The starting design is an antibody Fv set against a lumazine-binding protein from Flavobacteriaceae. Its heavy chain does most of the touching, across a helix, several strands and nearby loops, while its light chain holds one turn between strands.

Target: MQRITIDATGKASIREQDFDEFLKALVSIPKTVTFKETIKSYSIQIDGPMANVWTPYEFSRDGKVDHCGVNSFQLFKDGENWKIIYIIDTGLKDGCARGEN

Starting design: VH: DVQLQESGPSLVKPSQTLSLTCSVTGDSVIANFWSWIRKFPGNRLEYMGYVGYRGYIYYNPSLKSRISITRDTSKNQYYLDLNSVTTEDTATYYCANFTLTYWGQGTLVTVSA VL: DIVLTQSPATLSVTPGNSVSLSCRASQSVEKYLHWYQQKSHESPRLLIKAATELLSGIPSRFSGSGSGTDFTLSINSVETEDFGMYFCQQIDSSPDTFGGGTKLEIK

Modelled complex:
Amino acid sequence: MQRITIDATGKASIREQDFDEFLKALVSIPKTVTFKETIKSYSIQIDGPMANVWTPYEFSRDGKVDHCGVNSFQLFKDGENWKIIYIIDTGLKDGCARGEN
Amino acid sequence: DVQLQESGPSLVKPSQTLSLTCSVTGDSVIANFWSWIRKFPGNRLEYMGYVGYRGYIYYNPSLKSRISITRDTSKNQYYLDLNSVTTEDTATYYCANFTLTYWGQGTLVTVSA
Amino acid sequence: DIVLTQSPATLSVTPGNSVSLSCRASQSVEKYLHWYQQKSHESPRLLIKAATELLSGIPSRFSGSGSGTDFTLSINSVETEDFGMYFCQQIDSSPDTFGGGTKLEIK
């Protein structure tokens, strides 16, 4: 999987992350509740056994939005089950509540 | 229950890198967000930054050119590296969870020649 | 950065009396202000989150009030175990910042 980050000068870069570690994180249940993830919307396109999902998200700490971004998922229907085969996302600390023009 | 424990050197020379480890038990480093905080002589607290779920990272702008927070999810540990330290970096360093409800015991790091 | 000014710097009290500790923010932090206690040789302990929400296991003699820029931590009938440092923290605007602390000591 890949993540897009923006540095202090506004320069965007892309980095690789271990996909298996990402999947382990998704199925992990934290022992202590310290954050809340909110999916703001789902945009889904399906073509047979292929789908993509666009999900704006926010992470909150104690009721305050801490950071946000968008997930872009690619899915494959393997038999009866949809599997994540690729993800790219963004992560922003600032500007989570700003309107986008 | 969740427990955090800092480890690392208690004395670091100026211009060197201060490196600390936080060992976490009772919760998973991969599944949560994890913080570093320091307390200077005179009781001033500073939130240094975090590393978290899906690899999100935040650094306090006052430190962003010198600080690195990383993790090893297989060891259930996360780390602080602070480069180019001066005597002004002498402080007690704490690891803590995201909401600061669980803290390590703290470790005093002195920066002195 | 948001500056949190705590007053008084030191508060001397006889056990059994009640006290109020002040935290003032340089701009509104809404309700996103937390209170911590730190006793000698211990780590900080979160007492109150979001100005008023008492954490589980914290004695009911502690309470918080305020919003915006002016916040108060109240301790009814101070006990000997309550002496130590008290810090406020805001999480409304990055970076998170802490007040300079109030020392609660025996009179």
């Amino acid at each position: 999987m890949q993540r897009i980050t923006i540095d202090a000068t506004g320069k965007a870069s892309i980095r690789e992350q271990d996909f298996d570690e990402f999947l382990k994180a998704l199925v992990s249940i934290p022992k202590t509740v310290t954050f809340k993830e909110t999916i703001k919307s789902y945009s889904i396109q399906i073509d047979g056994p292929m789908a993509n999902v666009w999900t704006p998200y926010e992470f909150s700490r104690d009721g305050k939005v801490d950071h946000c971004g968008v997930n872009s998922f690619q899915l494959f229907k393997d038999g009866e089950n949809w599997k994540i085969i690729y993800i790219i996302d963004t992560g922003l600390k600032d500007g989570c509540a700003r309107g986008e023009n | 229950d969740v427990q955090l424990q800092e480890s690392g050197p208690s004395l670091v020379k100026p211009s060197q890198t201060l490196s600390l480890t936080c060992s976490v038990t009772g919760d998973s480093v991969i599944a949560n967000f994890w913080s570093w905080i320091r307390k200077f002589p005179g009781n001033r607290l500073e939130y240094m930054g975090y590393v978290g779920y899906r690899g999100y990272i935040y650094y306090n702008p006052s430190l962003k050119s010198r600080i690195s927070i990383t993790r090893d999810t297989s060891k259930n540990q996360y780390y602080l590296d602070l480069n180019s330290v001066t005597t002004e970096d002498t402080a007690t360093y704490y690891c803590a969870n995201f909401t600061l409800t669980y803290w390590g015991q703290g470790t005093l790091v002195t920066v002195s020649a | 950065d948001i500056v949190l000014t705590q007053s008084p710097a030191t508060l001397s009290v006889t056990p059994g009396n009640s006290v109020s500790l002040s935290c003032r923010a340089s701009q509104s932090v809404e309700k996103y202000l937390h209170w911590y206690q730190q006793k000698s040789h211990e780590s900080p302990r979160l007492l109150i989150k979001a100005a008023t929400e008492l954490l589980s296991g914290i004695p009911s003699r502690f309470s918080g009030s305020g919003s915006g820029t002016d916040f108060t931590l109240s301790i009814n009938s101070v006990e000997t175990e309550d002496f130590g440092m008290y810090f406020c923290q805001q999480i409304d605007s990055s970076p998170d910042t802490f007040g300079g602390g109030t020392k609660l000591e025996i009179k």

The structures and binding outcomes here are all computed, not measured, and may be mistaken. Numbering runs sequentially along each chain, without an antibody scheme.

Heavy-chain CDR-H1 lies along the target's helix at E21 to A25 and the loop at P30 to T34. CDR-H2 meets the strands around target Y57, F59 and H67, and CDR-H3 sits among target T34, F35, R61 and D62. The light chain faces the target's charged turn from R61 to K64. Each variant is made from the incumbent, the best design so far, and compared with it.

## Heavy-chain T to Q at position 99

With T to Q at heavy-chain position 99, in CDR-H3, computed binding goes down. Threonine rests against target T34 and D62. Glutamine keeps both, reaches R61 and hydrogen bonds to D62, but heavy-chain Y50 loses its bond to target H67. The longer side chain may disturb the fit elsewhere, and threonine stays.

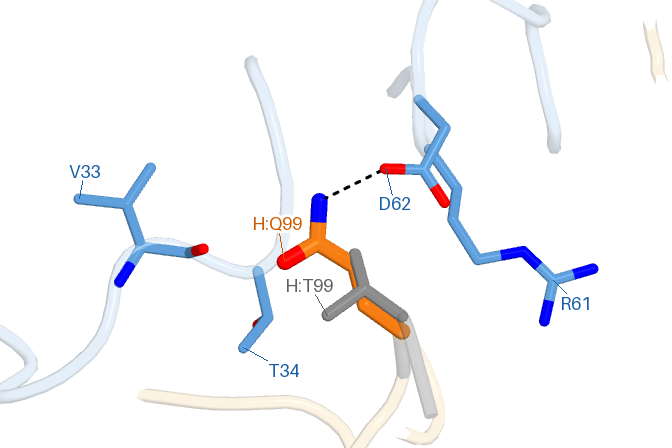
Heavy-chain T to Q at position 99, with the old side chain gray, the new one orange and target T34, R61 and D62 blue. The close-ups each come from a single predicted structure, whose polar contacts are dashed; the text goes by what most predictions agree on, which may be fewer bonds.

## Heavy-chain I to R at position 30

In CDR-H1, I to R at heavy-chain position 30 improves the modelled interface. Isoleucine lies against E21, K24 and A25 of the target helix. Arginine keeps the latter two contacts and forms a salt bridge with E21, which seems to outweigh the nearby positive charge of K24. Heavy-chain N32 also gains contacts with target T32 and T34. This variant becomes the incumbent.

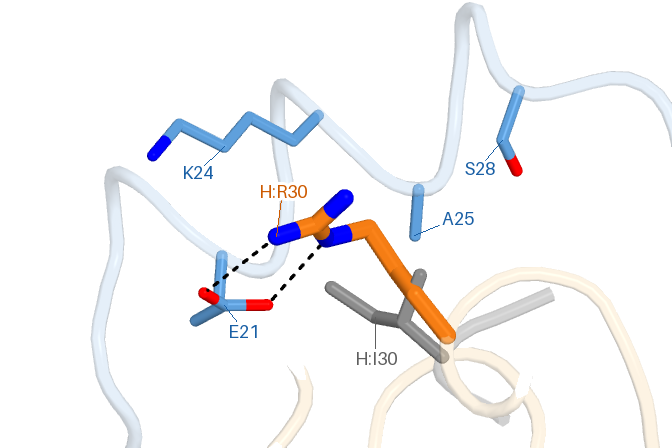
Heavy-chain I to R at position 30, beside target E21, K24, A25 and S28.

## Light-chain D to K at position 92

Predicted binding is much weaker after D to K at light-chain position 92, in CDR-L3. The aspartate holds target K64 through a salt bridge and a backbone hydrogen bond. Lysine would put two positive charges together, a likely cause, although the variant cannot be placed reliably on the target. The incumbent stands.

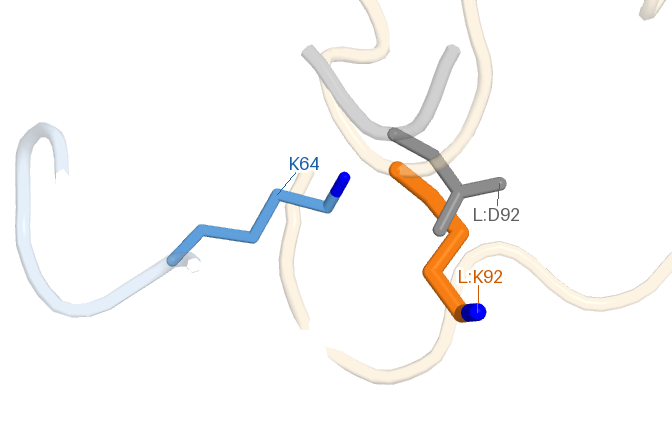
Light-chain D to K at position 92, with target K64.

## Heavy-chain Y to L at position 50

The modelled interface deteriorates with Y to L at heavy-chain position 50, in CDR-H2. Tyrosine hydrogen bonds to target D66 and H67, whereas leucine, shorter and without a hydroxyl, only grazes D66. Contacts come and go elsewhere too, including losses at target P30 and T32. The tyrosine's reach and polar tip probably both matter, and it is kept.

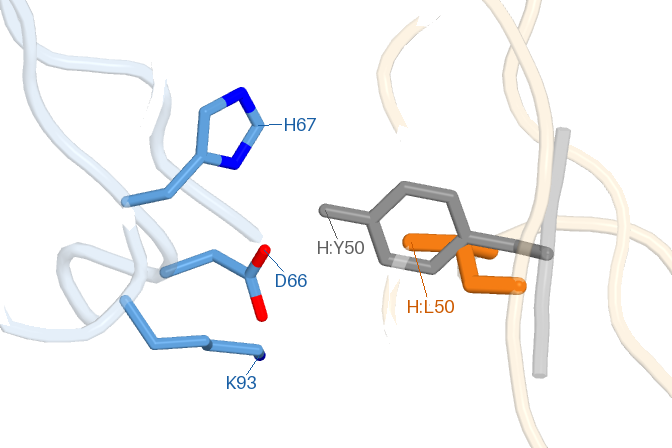
Heavy-chain Y to L at position 50, near target D66, H67 and K93.

## Heavy-chain R to Y at position 30

R to Y at heavy-chain position 30 sends computed binding sharply down. The ring still lies on target K24 and A25, but the salt bridge to E21 is gone, and heavy-chain N32 no longer rests on target T34. Covering the helix appears to be no substitute for engaging its glutamate, so arginine remains.

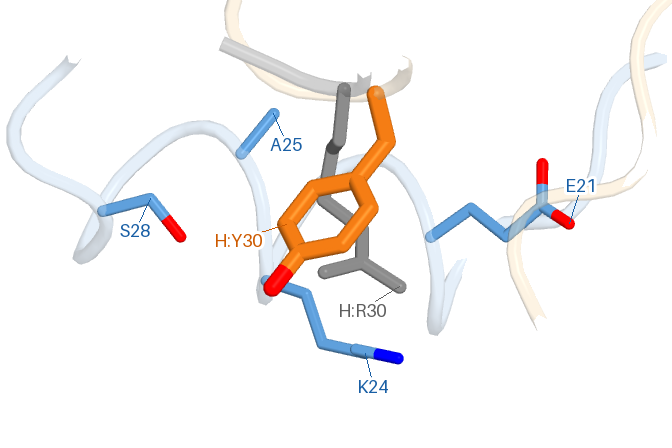
Heavy-chain R to Y at position 30, with target E21, K24 and A25.

## Heavy-chain D to E at position 27

After D to E at heavy-chain position 27, in CDR-H1, predicted binding is far weaker. Aspartate hydrogen bonds to the backbone of target K31 and T32 and to the T32 side chain. Glutamate merely brushes P30, and heavy-chain N32 loses its own bonds to target T32. Since the charge is unchanged, the extra length is the likely problem. Aspartate stays.

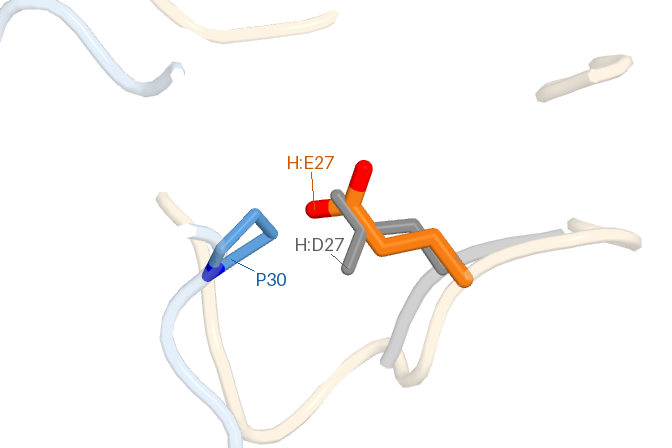
Heavy-chain D to E at position 27 near target P30, with the old binder laid onto the new pose.

## Heavy-chain Y to F at position 56

Computed binding goes up with Y to F at heavy-chain position 56, in CDR-H2. Both rings nestle among target R3, Y57, F59 and H67, and phenylalanine gives up only the hydrogen bond to Y57. The contacts alone do not explain the gain, though that bond may not have repaid the cost of stripping water from the hydroxyl. F56 joins R30 in the incumbent's heavy chain.

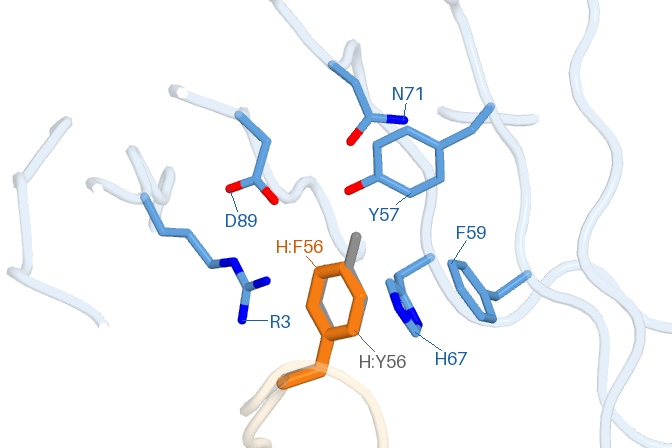
Heavy-chain Y to F at position 56, among target R3, Y57, F59 and H67.

## Heavy-chain D to Q at position 27

With D to Q at heavy-chain position 27, the modelled interface deteriorates badly. Glutamine leans on target P30 and makes none of the aspartate's bonds to K31 and T32. Heavy-chain N32 also loses bonds to target T32 and T34. Glutamine and glutamate have similar reach, which suggests that this loop needs the shorter side chain. The incumbent is unchanged.

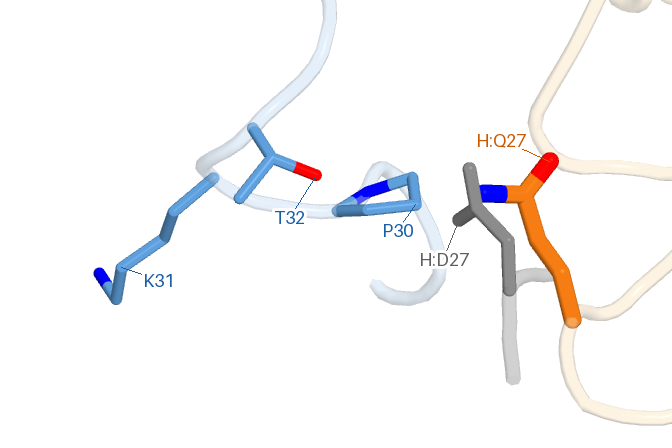
Heavy-chain D to Q at position 27, beside target P30, K31 and T32.

## Heavy-chain F to R at position 56

F to R at heavy-chain position 56 makes predicted binding much weaker. Arginine forms salt bridges with target E37 and D89 and hydrogen bonds with Y57, H67 and N71, but gives up the ring's packing against R3 and F59. Contacts with target T32 and D62 slip elsewhere. Burying a charge among these aromatic residues probably costs more than the new bonds return, and phenylalanine is retained.

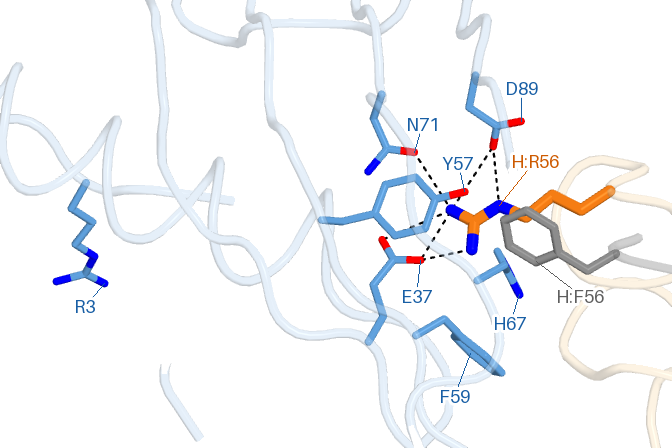
Heavy-chain F to R at position 56, with target E37, Y57, F59, H67, N71 and D89.

## Heavy-chain R to K at position 54

Predicted binding is stronger with R to K at heavy-chain position 54, in CDR-H2. Lysine preserves the salt bridge to target E37, the packing against F22 and the backbone bond to R3, and adds a backbone bond to Q17. It loses arginine's links to target D89 and N71, but its charge no longer crowds R3. That relief may account for the gain, and the replacement is carried forward.

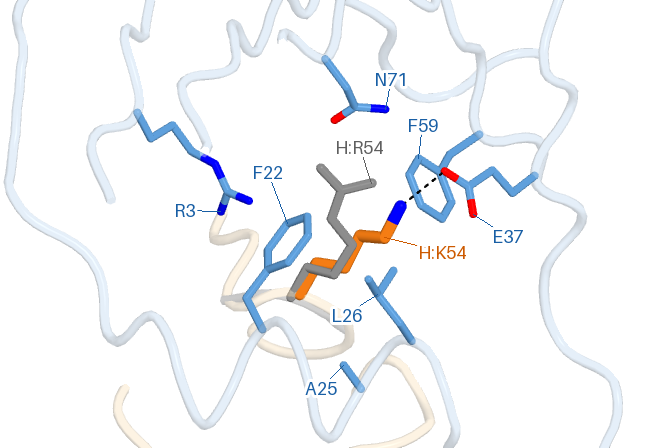
Heavy-chain R to K at position 54, near target R3, F22, E37 and N71.

## Light-chain D to N at position 96

In CDR-L3, D to N at light-chain position 96 brings computed binding down steeply. Aspartate forms a salt bridge with target R61, and asparagine offers nearly the same shape without the charge. That points to the charge as the important feature, though the variant's placement is too uncertain to read contacts from. Aspartate is kept.

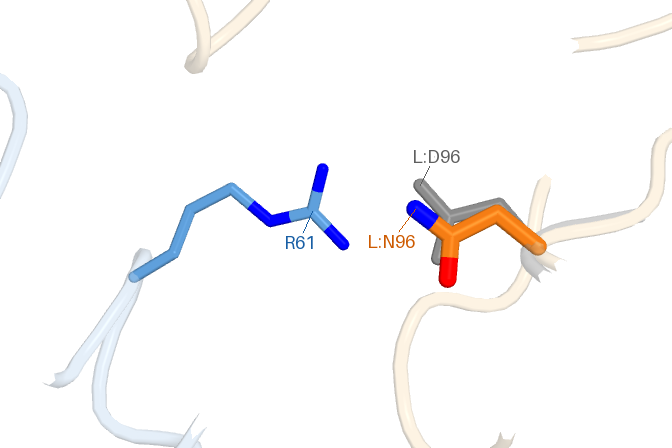
Light-chain D to N at position 96 beside target R61, with the variant laid onto the earlier design's pose.

## Heavy-chain R to N at position 30

R to N at heavy-chain position 30 leaves predicted binding weaker. Asparagine hydrogen bonds to both the backbone and side chain of target E21, but lacks arginine's salt bridge and its packing along K24 and A25. Heavy-chain D27 also drops a bond to target T32. A short, neutral partner for the glutamate seems only a partial substitute, so the incumbent holds.

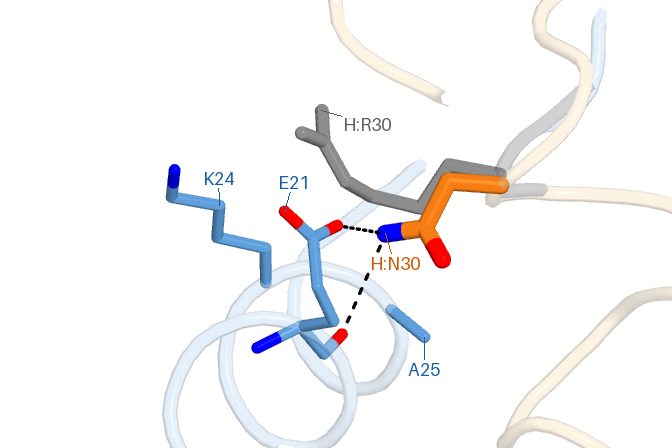
Heavy-chain R to N at position 30, with target E21, K24 and A25.

## Light-chain Y to E at position 32

The modelled interface deteriorates severely on changing Y to E at light-chain position 32, in CDR-L1. Tyrosine covers target G63 and K64 and hydrogen bonds to the G63 backbone. No dependable arrangement emerges for the variant. Plausibly, glutamate cannot cover the turn as a ring does and brings unwelcome charge near target D62. Tyrosine stays.

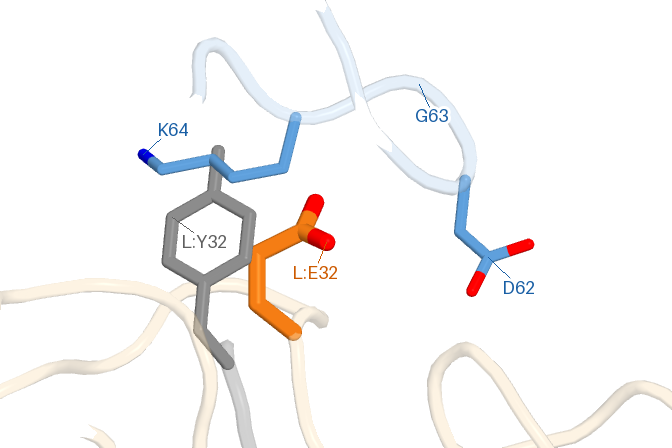
Light-chain Y to E at position 32, alongside target D62, G63 and K64.

## Heavy-chain R to K at position 30

Computed binding goes far down with R to K at heavy-chain position 30. Lysine touches only target K24, missing both A25 and the salt bridge to E21, while heavy-chain F56 comes away from target Y57 and F59. Positive charge alone is apparently insufficient, and arginine's longer reach and broad tip may be what secure the glutamate. Arginine remains in the incumbent.

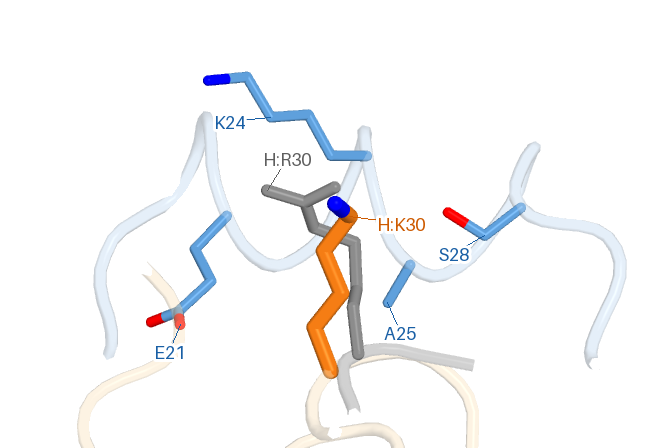
Heavy-chain R to K at position 30, near target E21, K24 and A25.

## Heavy-chain F to K at position 98

Following F to K at heavy-chain position 98, in CDR-H3, predicted binding is far weaker. Phenylalanine fits among target T34, F35, R61 and D66, spanning two segments of the site. The variant's contacts cannot be trusted, but lysine would presumably fill that space poorly and put a positive charge beside R61. The ring is retained.

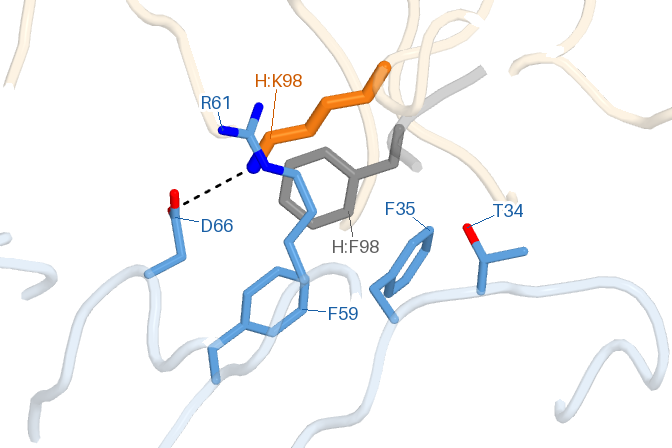
Heavy-chain F to K at position 98, among target T34, F35, R61 and D66.

## Heavy-chain Y to R at position 58

Y to R at heavy-chain position 58, in CDR-H2, leaves computed binding about level. Tyrosine rests against target K93. Arginine does too, and adds a salt bridge to target D66 and a hydrogen bond to its backbone, but brings a like charge close to K93. These effects may roughly cancel, and the incumbent keeps tyrosine.

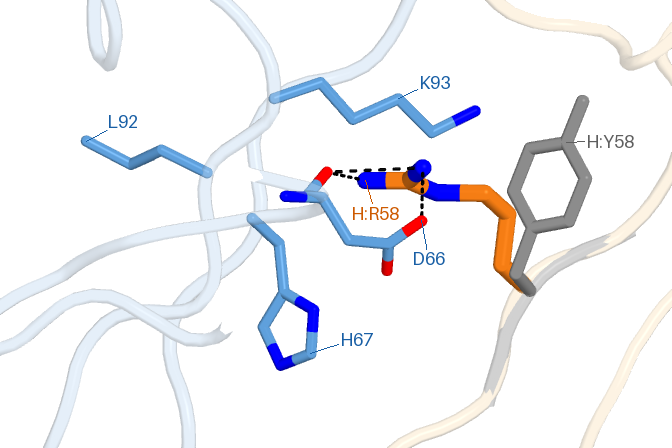
Heavy-chain Y to R at position 58, with target D66, H67, L92 and K93.

## Heavy-chain Y to M at position 53

With Y to M at heavy-chain position 53, in CDR-H2, the modelled interface deteriorates greatly. Tyrosine spans target A25, F35 and F59, while methionine misses F59. Heavy-chain F33 and Y50 also lose contacts with target H67, and new ones made by heavy-chain K54 do not compensate. A rigid ring probably supports this aromatic cluster better than a flexible chain, and tyrosine stays.

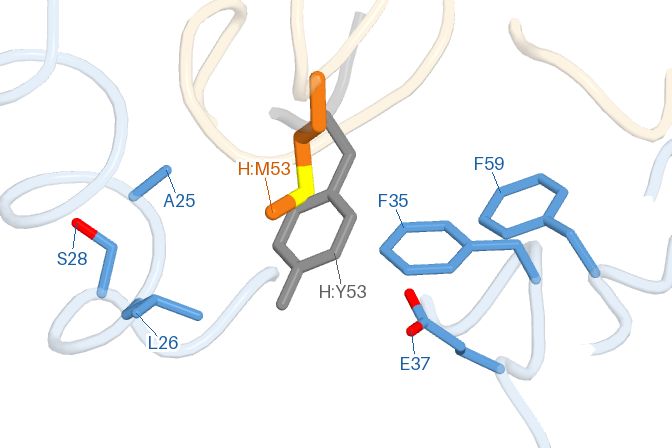
Heavy-chain Y to M at position 53, beside target A25, F35 and F59.

## The final design and what the target favors

The best design carries three heavy-chain replacements: I to R at position 30, R to K at position 54 and Y to F at position 56. Its predicted binding is much stronger than that of the starting design, and its interface is modelled with confidence.

Final design: VH: DVQLQESGPSLVKPSQTLSLTCSVTGDSVRANFWSWIRKFPGNRLEYMGYVGYKGFIYYNPSLKSRISITRDTSKNQYYLDLNSVTTEDTATYYCANFTLTYWGQGTLVTVSA VL: DIVLTQSPATLSVTPGNSVSLSCRASQSVEKYLHWYQQKSHESPRLLIKAATELLSGIPSRFSGSGSGTDFTLSINSVETEDFGMYFCQQIDSSPDTFGGGTKLEIK

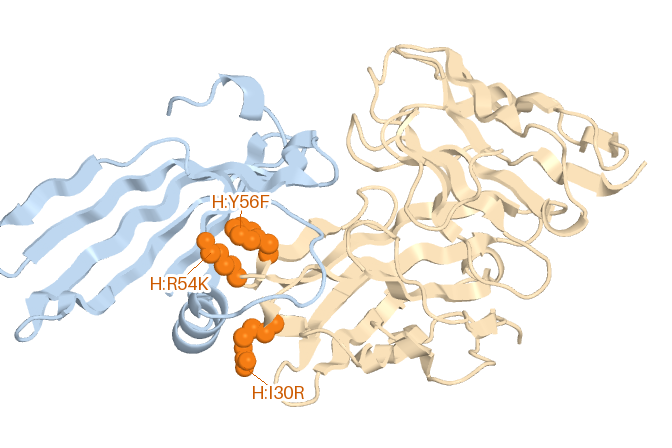
The whole final complex, with the target pale blue, the binder pale orange and the side chains that differ from the start as orange spheres.

The predictions favor an aromatic centre on the heavy chain, with Y53, F56 and F98 against the target surface around F35, Y57 and F59, and heavy-chain Y50 offering a hydroxyl to target D66 and H67. They disfavor trading these rings for the aliphatic or positively charged side chains tried, even when new salt bridges appear. Heavy-chain position 58 is more tolerant, taking tyrosine or arginine about equally.

Around that centre, they favor charged side chains of a particular length and shape. The heavy chain does best with a short aspartate at position 27 for target K31 and T32, arginine at 30 for target E21, and lysine at 54 to pair with target E37 while keeping its charge clear of R3. Similar residues are not interchangeable here, since R to K helps at position 54 and is very costly at 30.

On the light chain, the predictions favor keeping D92 and D96 opposite target K64 and R61, with the tyrosine at position 32 covering the turn between them. Reversing the charge at 92, neutralizing it at 96 and putting an acid in place of that ring are the replacements to avoid.